Scientist: The target is a nuclear transport factor 2 family protein from Pelagibacterium, or possibly one domain of it: MDEPERIVTSWCDAITRRDKDAFLGLCHEAVAFYGPEGAGVGHEVVSDWFDAEPMRITIKDMRTDGLTVRLDHHIDWLDANGDVEYEADNAAQIEIRDAKVYSYRRVEEPPHVAEDPVVSP

The starting nanobody, numbered sequentially along its chain, is: QVQLVESGGGLVQPGGRLRLSCAASGFTFITYKMQWYRQSPGTERELVAAIRWLFGRIDYGDSVKGRFTISRDNAKTTVYLEMNSLKPEDTATYYCSATHGSTTYWGRGTQVTVSS

This is the structural model for those sequences.
């Protein structure tokens, strides 16, 4: 497993285990989260997000190009009892800098049309 | 401190449309799950729509899918509900809510009445 993939795995695992100190320790001080409904920057925002949205992340696939990791993952959002209240598949592009998550950018749709037929069986 | 102020309710004919707004203040808007709930006379409060920031996750109640659209404007700290093809059964008090972890805040509600 490449170092960027190991970092992303540990970061997702910290979220799933609700280990906030480990999560923040793997976030660059200038970390930025980009979603379709806006962007948030810095430890204060991502710390607040961590508390706001308890979830379990299951990694489905990672594709690495240098310090960029394309992450396909499943998210279970949890209620106050720790039970799954909603779930969905998502994709994101993650940038690593200084051995930490520098950015997490939600991608609209998995880009399957042009790239996959050649590498399948 | 935390304030959620709904507006845009009113009386409308079946098949009509309305746009509800909820102006929010007193918290870090982007990290909150923003929601619309409604309560009809004689029923329990039910989820109409919910929207999150990071994953763009949007949920709709089954009875409003395809007719209602939730959206948010983070710069104006405002959440919207576009209601189309309104039916008499949509008559209710509509409440804006904001959830962070296990804490939920509620607005005072705005009345929507769909009647001929």
């Amino acid at each position: 497993m490449d170092e960027p993939e190991r970092i992303v795995t540990s970061w997702c695992d910290a979220i799933t285990r609700r280990d906030k100190d480990a999560f923040l320790g793997l976030c660059h001080e200038a970390v930025a989260f980009y979603g379709p409904e806006g962007a948030g920057v810095g430890h204060e925002v991502v710390s607040d997000w961590f508390d706001a949205e308890p979830m379990r992340i299951t990694i489905k696939d990672m594709r690495t190009d240098g310090l960029t990791v394309r992450l396909d993952h499943h998210i279970d959002w949890l209620d106050a009892n720790g039970d799954v209240e909603y779930e969905a598949d998502n994709a994101a592009q993650i940038e690593i800098r200084d051995a930490k998550v520098y950015s997490y950018r939600r991608v609209e749709e998995p880009p399957h049309v042009a790239e996959d037929p050649v590498v399948s069986p | 401190q935390v304030q959620l102020v709904e507006s845009g309710g009113g009386l409308v004919q079946p098949g009509g449309r309305l746009r509800l707004s909820c102006a929010a203040s007193g918290f870090t808007f982007i990290t909150y799950k923003m929601q619309w709930y409604r309560q009809s006379p004689g029923t329990e409060r039910e989820l109409v729509a919910a929207i999150r920031w990071l994953f763009g996750r949007i949920d709709y109640g089954d009875s409003v899918k395809g007719r209602f659209t939730i959206s948010r404007d983070n710069a104006k700290t405002t959440v919207y509900l576009e209601m189309n093809s309104l039916k008499p059964e949509d008559t209710a008090t509509y409440y804006c809510s904001a959830t962070h972890g296990s804490t939920t805040y509620w607005g005072r509600g705005t009345q929507v009445t769909v009647s001929s």

Colleague: Nothing here has been measured; all structures and effects on binding are a model's predictions.

Scientist: What does I51F+F55S do in the nanobody's CDR2?

Colleague: It is predicted to impair binding, so the starting design remains the current lead. In that design, Ile51 rests against target Glu37, while Phe55 sits among target Trp49, Met55, Ile75, Trp77, Asn90 and Tyr104. The variant has no reliable modelled pose, and either swap could be responsible.

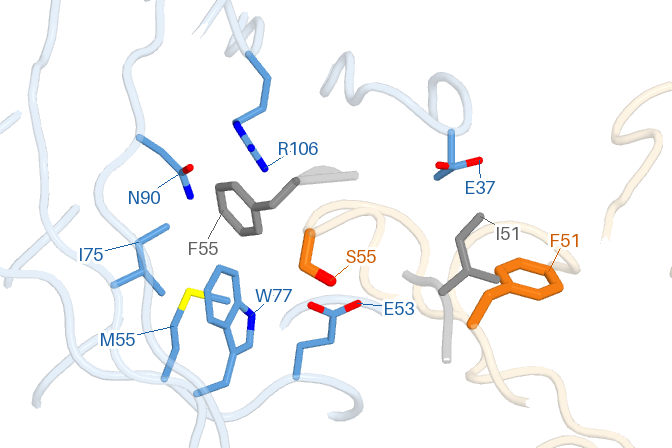
I51F+F55S near target Glu37, Met55, Ile75 and Trp77, with old side chains gray, new ones orange and target residues blue. Throughout, dashed lines are the polar contacts of just the one model drawn; a bond that most other predictions lack is treated as absent in the text.

Scientist: How about T31V+I51M, in CDR1 and CDR2?

Colleague: Predicted binding is improved, making this the current lead. Thr31 hydrogen-bonds to target Asp48 and touches Trp49. Valine gives up the bond but lies against both residues and also reaches Ala52, so this helical patch may suit a small nonpolar group. Met51 meets target Glu37 as isoleucine does. Neither swap can take the credit alone.

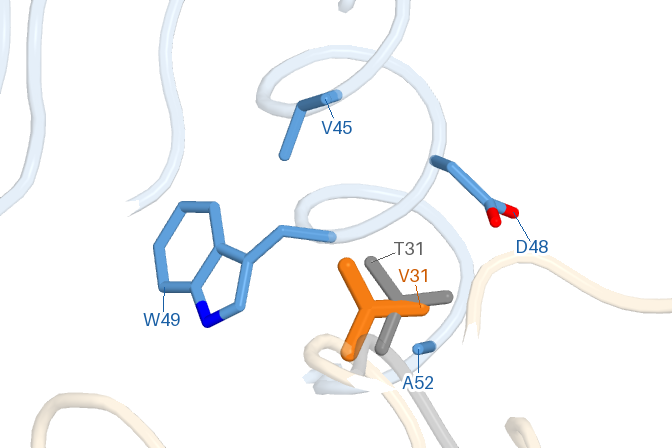
T31V beside target Val45, Asp48, Trp49 and Ala52.

Scientist: And T28P+I30S, both in CDR1?

Colleague: That pair is predicted to be strongly deleterious, and the model cannot place it with confidence. In the current lead, Thr28 only grazes target Asp48, but Ile30 covers target Gly38 and Ala39. Serine may lose that nonpolar cover, or proline may distort the loop.

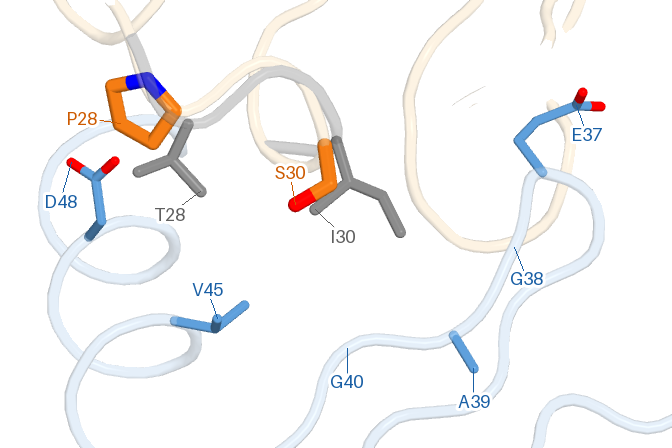
T28P+I30S laid onto the earlier design's pose, near target Gly38, Ala39 and Asp48.

Scientist: What happens with R52M+R57Y in CDR2?

Colleague: The variant is predicted to bind more weakly. Arg52 forms a salt bridge with target Glu53 and leans on Trp77; methionine touches both but has no charge to offer. Tyr57 settles against target Trp77 and Tyr86, where arginine makes little contact, while the binder's Leu54 loses a backbone hydrogen bond to target Arg106. The lost bonds may outweigh the new packing.

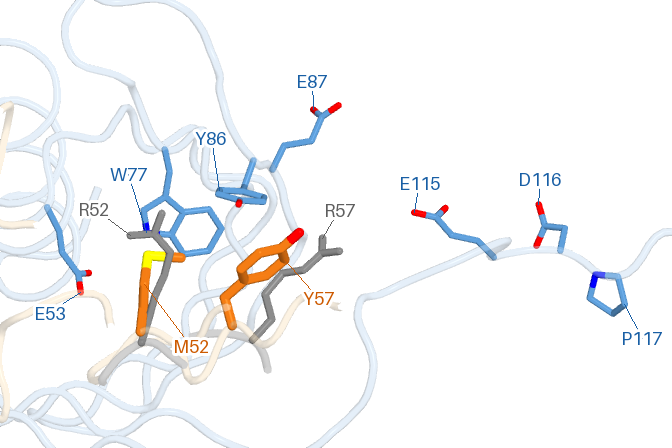
R52M+R57Y with target Glu53, Trp77 and Tyr86.

Scientist: What about T28K+V31T in CDR1?

Colleague: Predicted binding is greatly reduced, with no dependable pose. Threonine replaces the valine that fits against target Asp48, Trp49 and Ala52, and lysine replaces a residue at the rim. The starting design docks with Thr31, which casts suspicion on Lys28, but the variant doesn't separate them.

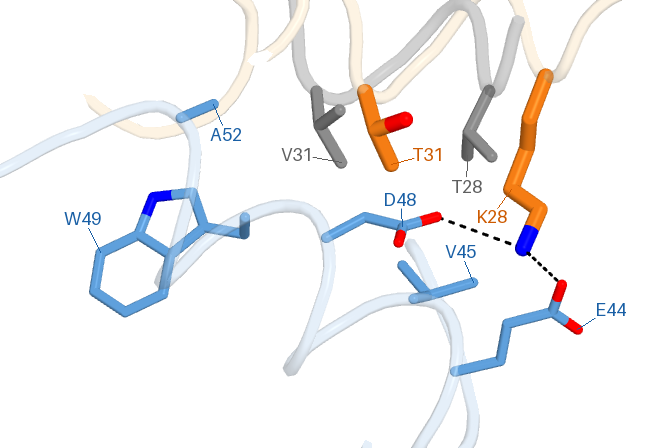
T28K+V31T near target Glu44, Asp48, Trp49 and Ala52.

Scientist: How does I30P+G101L fare, across CDR1 and CDR3?

Colleague: It is predicted to be very harmful, and its placement is uncertain. In the current lead, Ile30 lies on target Gly38 and Ala39, and Gly101 makes a backbone hydrogen bond with target Ala52. Proline restricts the backbone and leucine adds bulk at a close approach, so either could upset the fit.

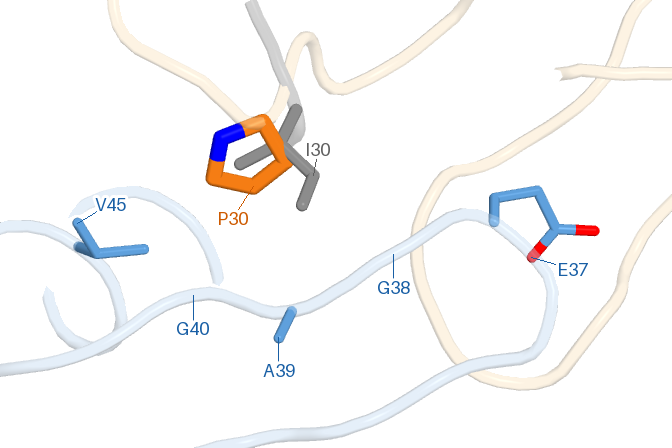
I30P beside target Glu37, Gly38 and Ala39.

Scientist: What does R57W do by itself?

Colleague: It is predicted to be neutral, so the current lead stays. Arg57 just brushes target Glu87, Asp116 and Pro117, whereas tryptophan lies against Trp77, Tyr86 and Ala88. An aromatic ring looks suited to that strand surface, and the contacts don't explain why it brings no gain.

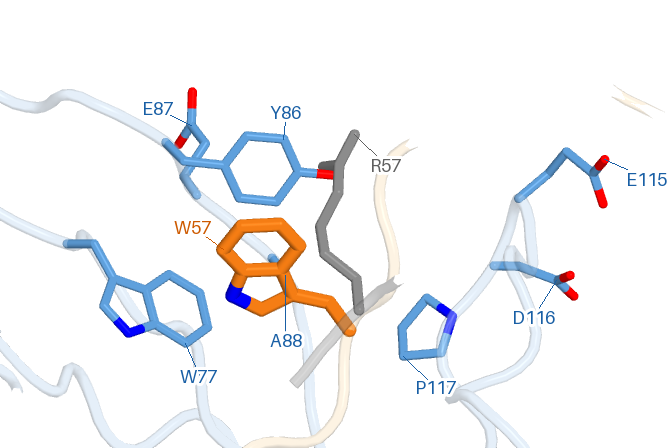
R57W with target Trp77, Tyr86 and Ala88.

Scientist: And K33T+G56A, in CDR1 and CDR2?

Colleague: This variant is predicted to bind much more weakly, and no convincing complex emerges. In the current lead, Lys33 has no steady partner and Gly56 only skims target Arg106, so contacts explain little. One possibility is that CDR2 needs glycine's flexibility to turn.

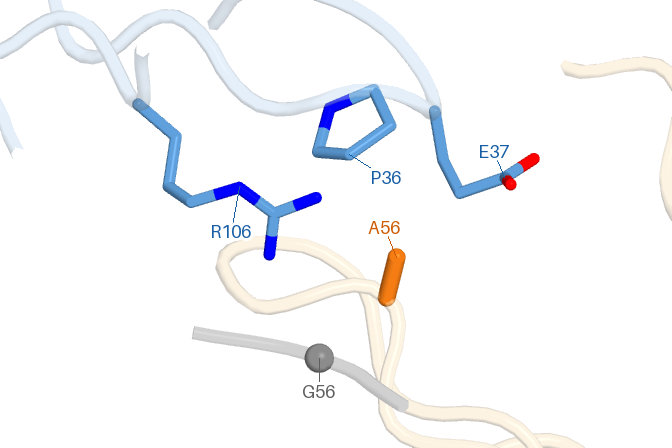
G56A near target Pro36, Glu37 and Arg106.

Scientist: What about R52Q?

Colleague: That swap is predicted to impair binding severely. Glutamine hardly reaches target Glu37 and Glu53, giving up arginine's salt bridge to Glu53 and its packing on Trp77. The binder's Val31 also leaves target Ala52, and its His100 loses a hydrogen bond to target Asp48. Position 52 seems to need both length and positive charge, consistent with the milder loss in the methionine variant, which keeps the packing.

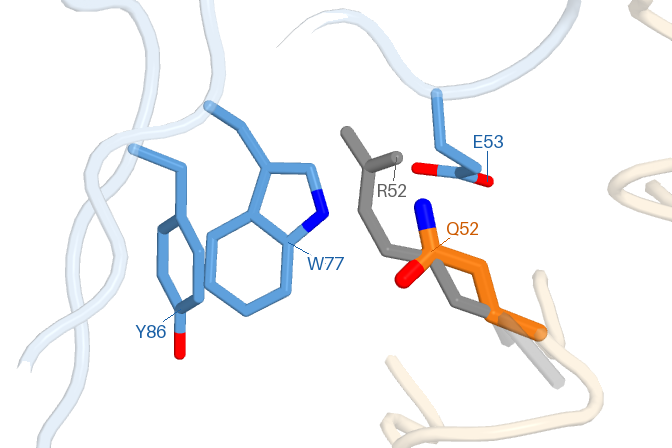
R52Q with target Glu53, Trp77 and Tyr86.

Scientist: What comes of R57W+D59Y in CDR2?

Colleague: The pair is predicted to be beneficial and becomes the current lead. Trp57 rests on target Trp77, Tyr86 and Ala114. Tyr59 packs against target Tyr86 and Ala114, where aspartate barely makes contact. Between them, Ile58 gains backbone hydrogen bonds to target His112 and Ala114, though some packing on target Glu37 and Ala39 is lost. Since R57W alone is neutral, D59Y makes the difference, at least beside Trp57, perhaps by replacing a negative charge with a ring against this acidic target.

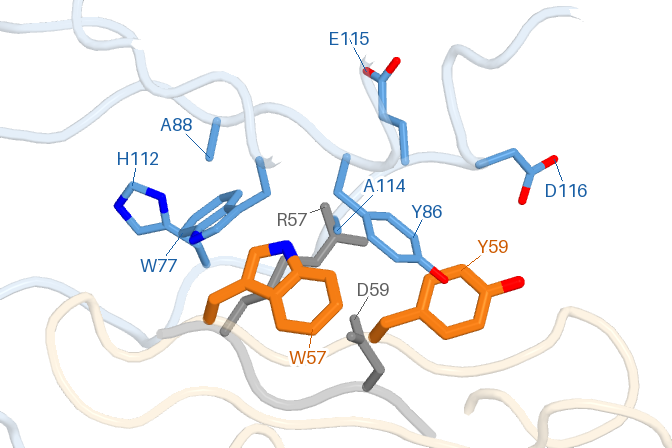
R57W+D59Y with target Trp77, Tyr86, His112 and Ala114.

Scientist: How about G56E+G101P, in CDR2 and CDR3?

Colleague: Predicted binding is sharply reduced, and the model finds no trustworthy pose. Both glycines bond backbone to backbone in the current lead, Gly56 with target His112 and Gly101 with target Ala52. Larger, less flexible residues may prevent such close approaches, though neither swap is isolated.

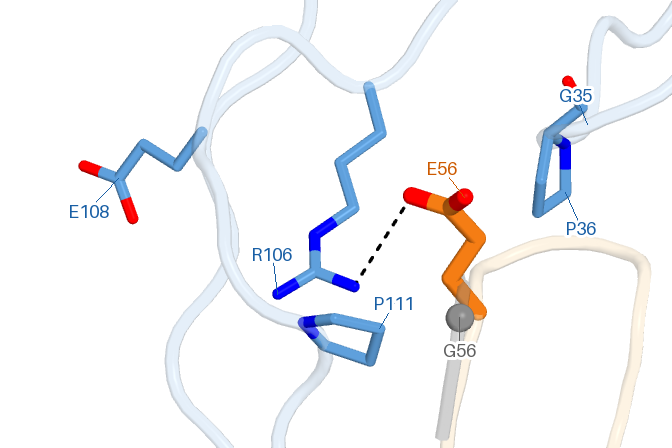
G56E near target Pro36, Arg106, Glu108 and Pro111.

Scientist: And W57R+H100Y, in the same two loops?

Colleague: Predicted binding is essentially unchanged, and the current lead is kept. Tyr100 reproduces histidine's hydrogen bonds to target Asp48 and its packing on Asp51 and Ala52. Arg57 gives up the aromatic packing and sits near the like charge of target Arg106, but its backbone bonds to target Glu115. The binder's Lys33 loses a salt bridge to target Glu85, while its Trp53 gains contacts with target Glu37 and Gly38, so gains and losses may cancel.

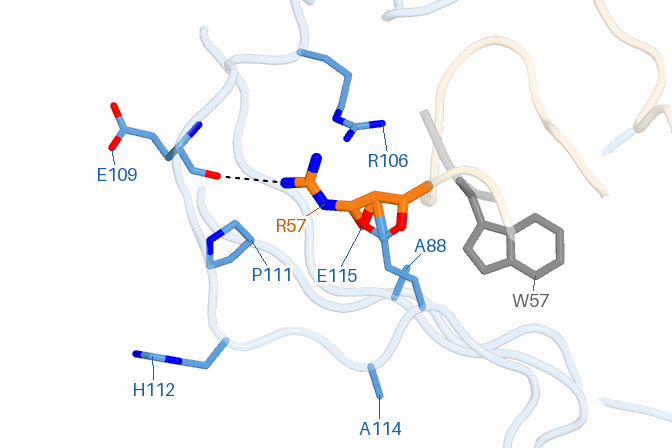
W57R near target Arg106, Ala114 and Glu115.

Scientist: What does V31G do?

Colleague: It is predicted to be highly deleterious, leaving no well-defined pose. Glycine removes the side chain that fits against target Asp48, Trp49 and Ala52. That probably leaves a gap along the helix and may loosen CDR1.

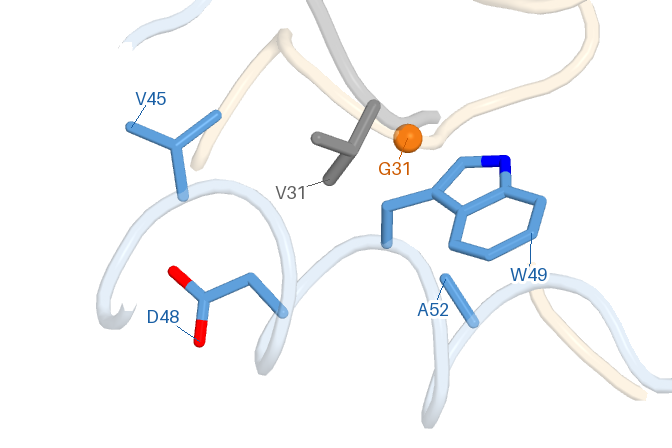
V31G beside target Val45, Asp48, Trp49 and Ala52.

Scientist: What about F55S on its own?

Colleague: This variant is predicted to bind more tightly and takes over as the current lead. Serine keeps the backbone hydrogen bond to target Arg106 and the contact with Trp77, but abandons the rest of phenylalanine's pocket. The binder's Met51 and Trp53 regain packing on target Glu37, and Trp53 on Gly38, while its Ile58 loses the bonds to target His112 and Ala114. A smaller residue may let CDR2 settle better, though the contacts don't establish that. The earlier loss with I51F+F55S may therefore reflect Phe51 or the different background.

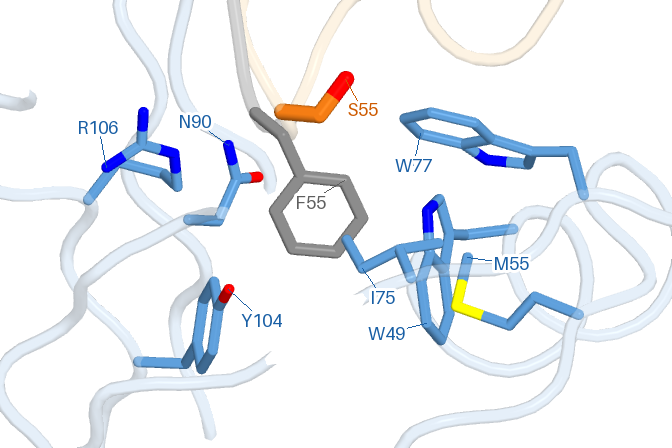
F55S with target Trp49, Met55, Ile75, Trp77, Tyr104 and Arg106.

Scientist: How does L54V+G101E fare, in CDR2 and CDR3?

Colleague: It is predicted to be very harmful, with no credible docking. In the current lead, Leu54 reaches target Phe33, Trp49 and Tyr104, and valine may be too short for that aromatic cluster. Glutamate at 101 could disturb the backbone bond to target Ala52 and repel nearby acidic residues. Either could account for the result.

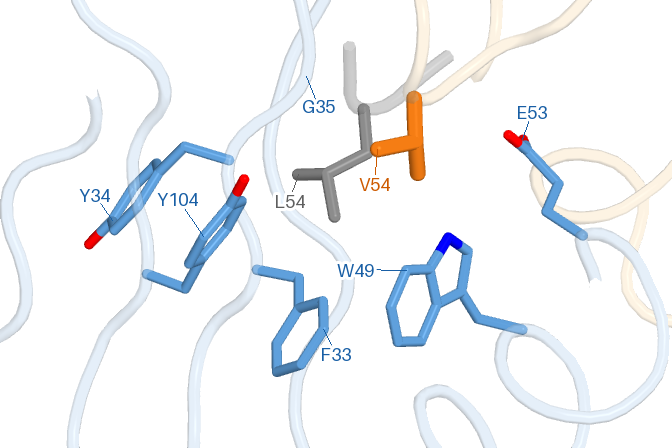
L54V with target Phe33, Trp49 and Tyr104.

Scientist: And W53M in CDR2?

Colleague: Predicted binding is drastically reduced, and the pose becomes unreliable. Trp53 spreads across target Phe33, Glu37, Gly38, Ala39, Gly40, Val45 and Trp49, and hydrogen-bonds to the Gly38 backbone. Methionine has neither the broad ring nor its hydrogen-bond donor, so it probably cannot anchor the loop.

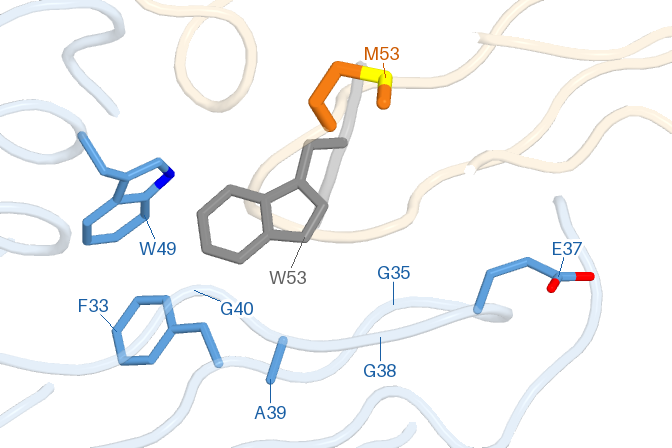
W53M with target Phe33, Gly38, Ala39, Gly40 and Trp49.

Scientist: Which design is best overall?

Colleague: The one carrying T31V+I51M+F55S+R57W+D59Y. It is predicted to bind much more tightly than the start, with a confidently modelled interface: QVQLVESGGGLVQPGGRLRLSCAASGFTFIVYKMQWYRQSPGTERELVAAMRWLSGWIYYGDSVKGRFTISRDNAKTTVYLEMNSLKPEDTATYYCSATHGSTTYWGRGTQVTVSS

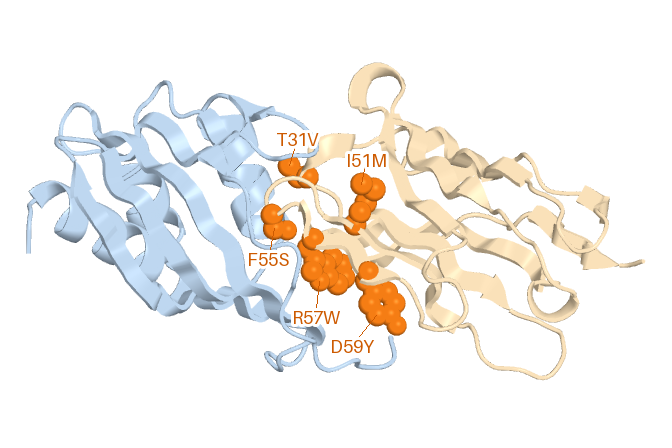
The whole final complex, with the target pale blue, the binder pale orange and side chains that differ from the start as orange spheres.

Scientist: So what does this target want from a binder?

Colleague: The predictions favor a hydrophobic CDR2 core, with tryptophan at 53 over target residues 37 to 40 and leucine at 54 against target Phe33, Trp49 and Tyr104. Beside that core, they favor arginine at 52 for target Glu53 and Trp77, and a small serine at 55, whose backbone bonds to target Arg106. Along the target's helix, valine at 31 packs on Trp49 and Ala52, while histidine or tyrosine at 100 can bond to Asp48.

Tyrosine at 59 is favored alongside Trp57, which lies on target Trp77 and Tyr86, although Tyr59 has no clear contact in the final model and position 57 also tolerates arginine.

The clearest things to avoid are replacing the ring at 53, the long charged side chain at 52, or the side chain at 31 with the alternatives seen here. Keeping Thr28, Ile30, Lys33, Leu54, Gly56 and Gly101 also looks prudent, though that evidence comes only from paired swaps.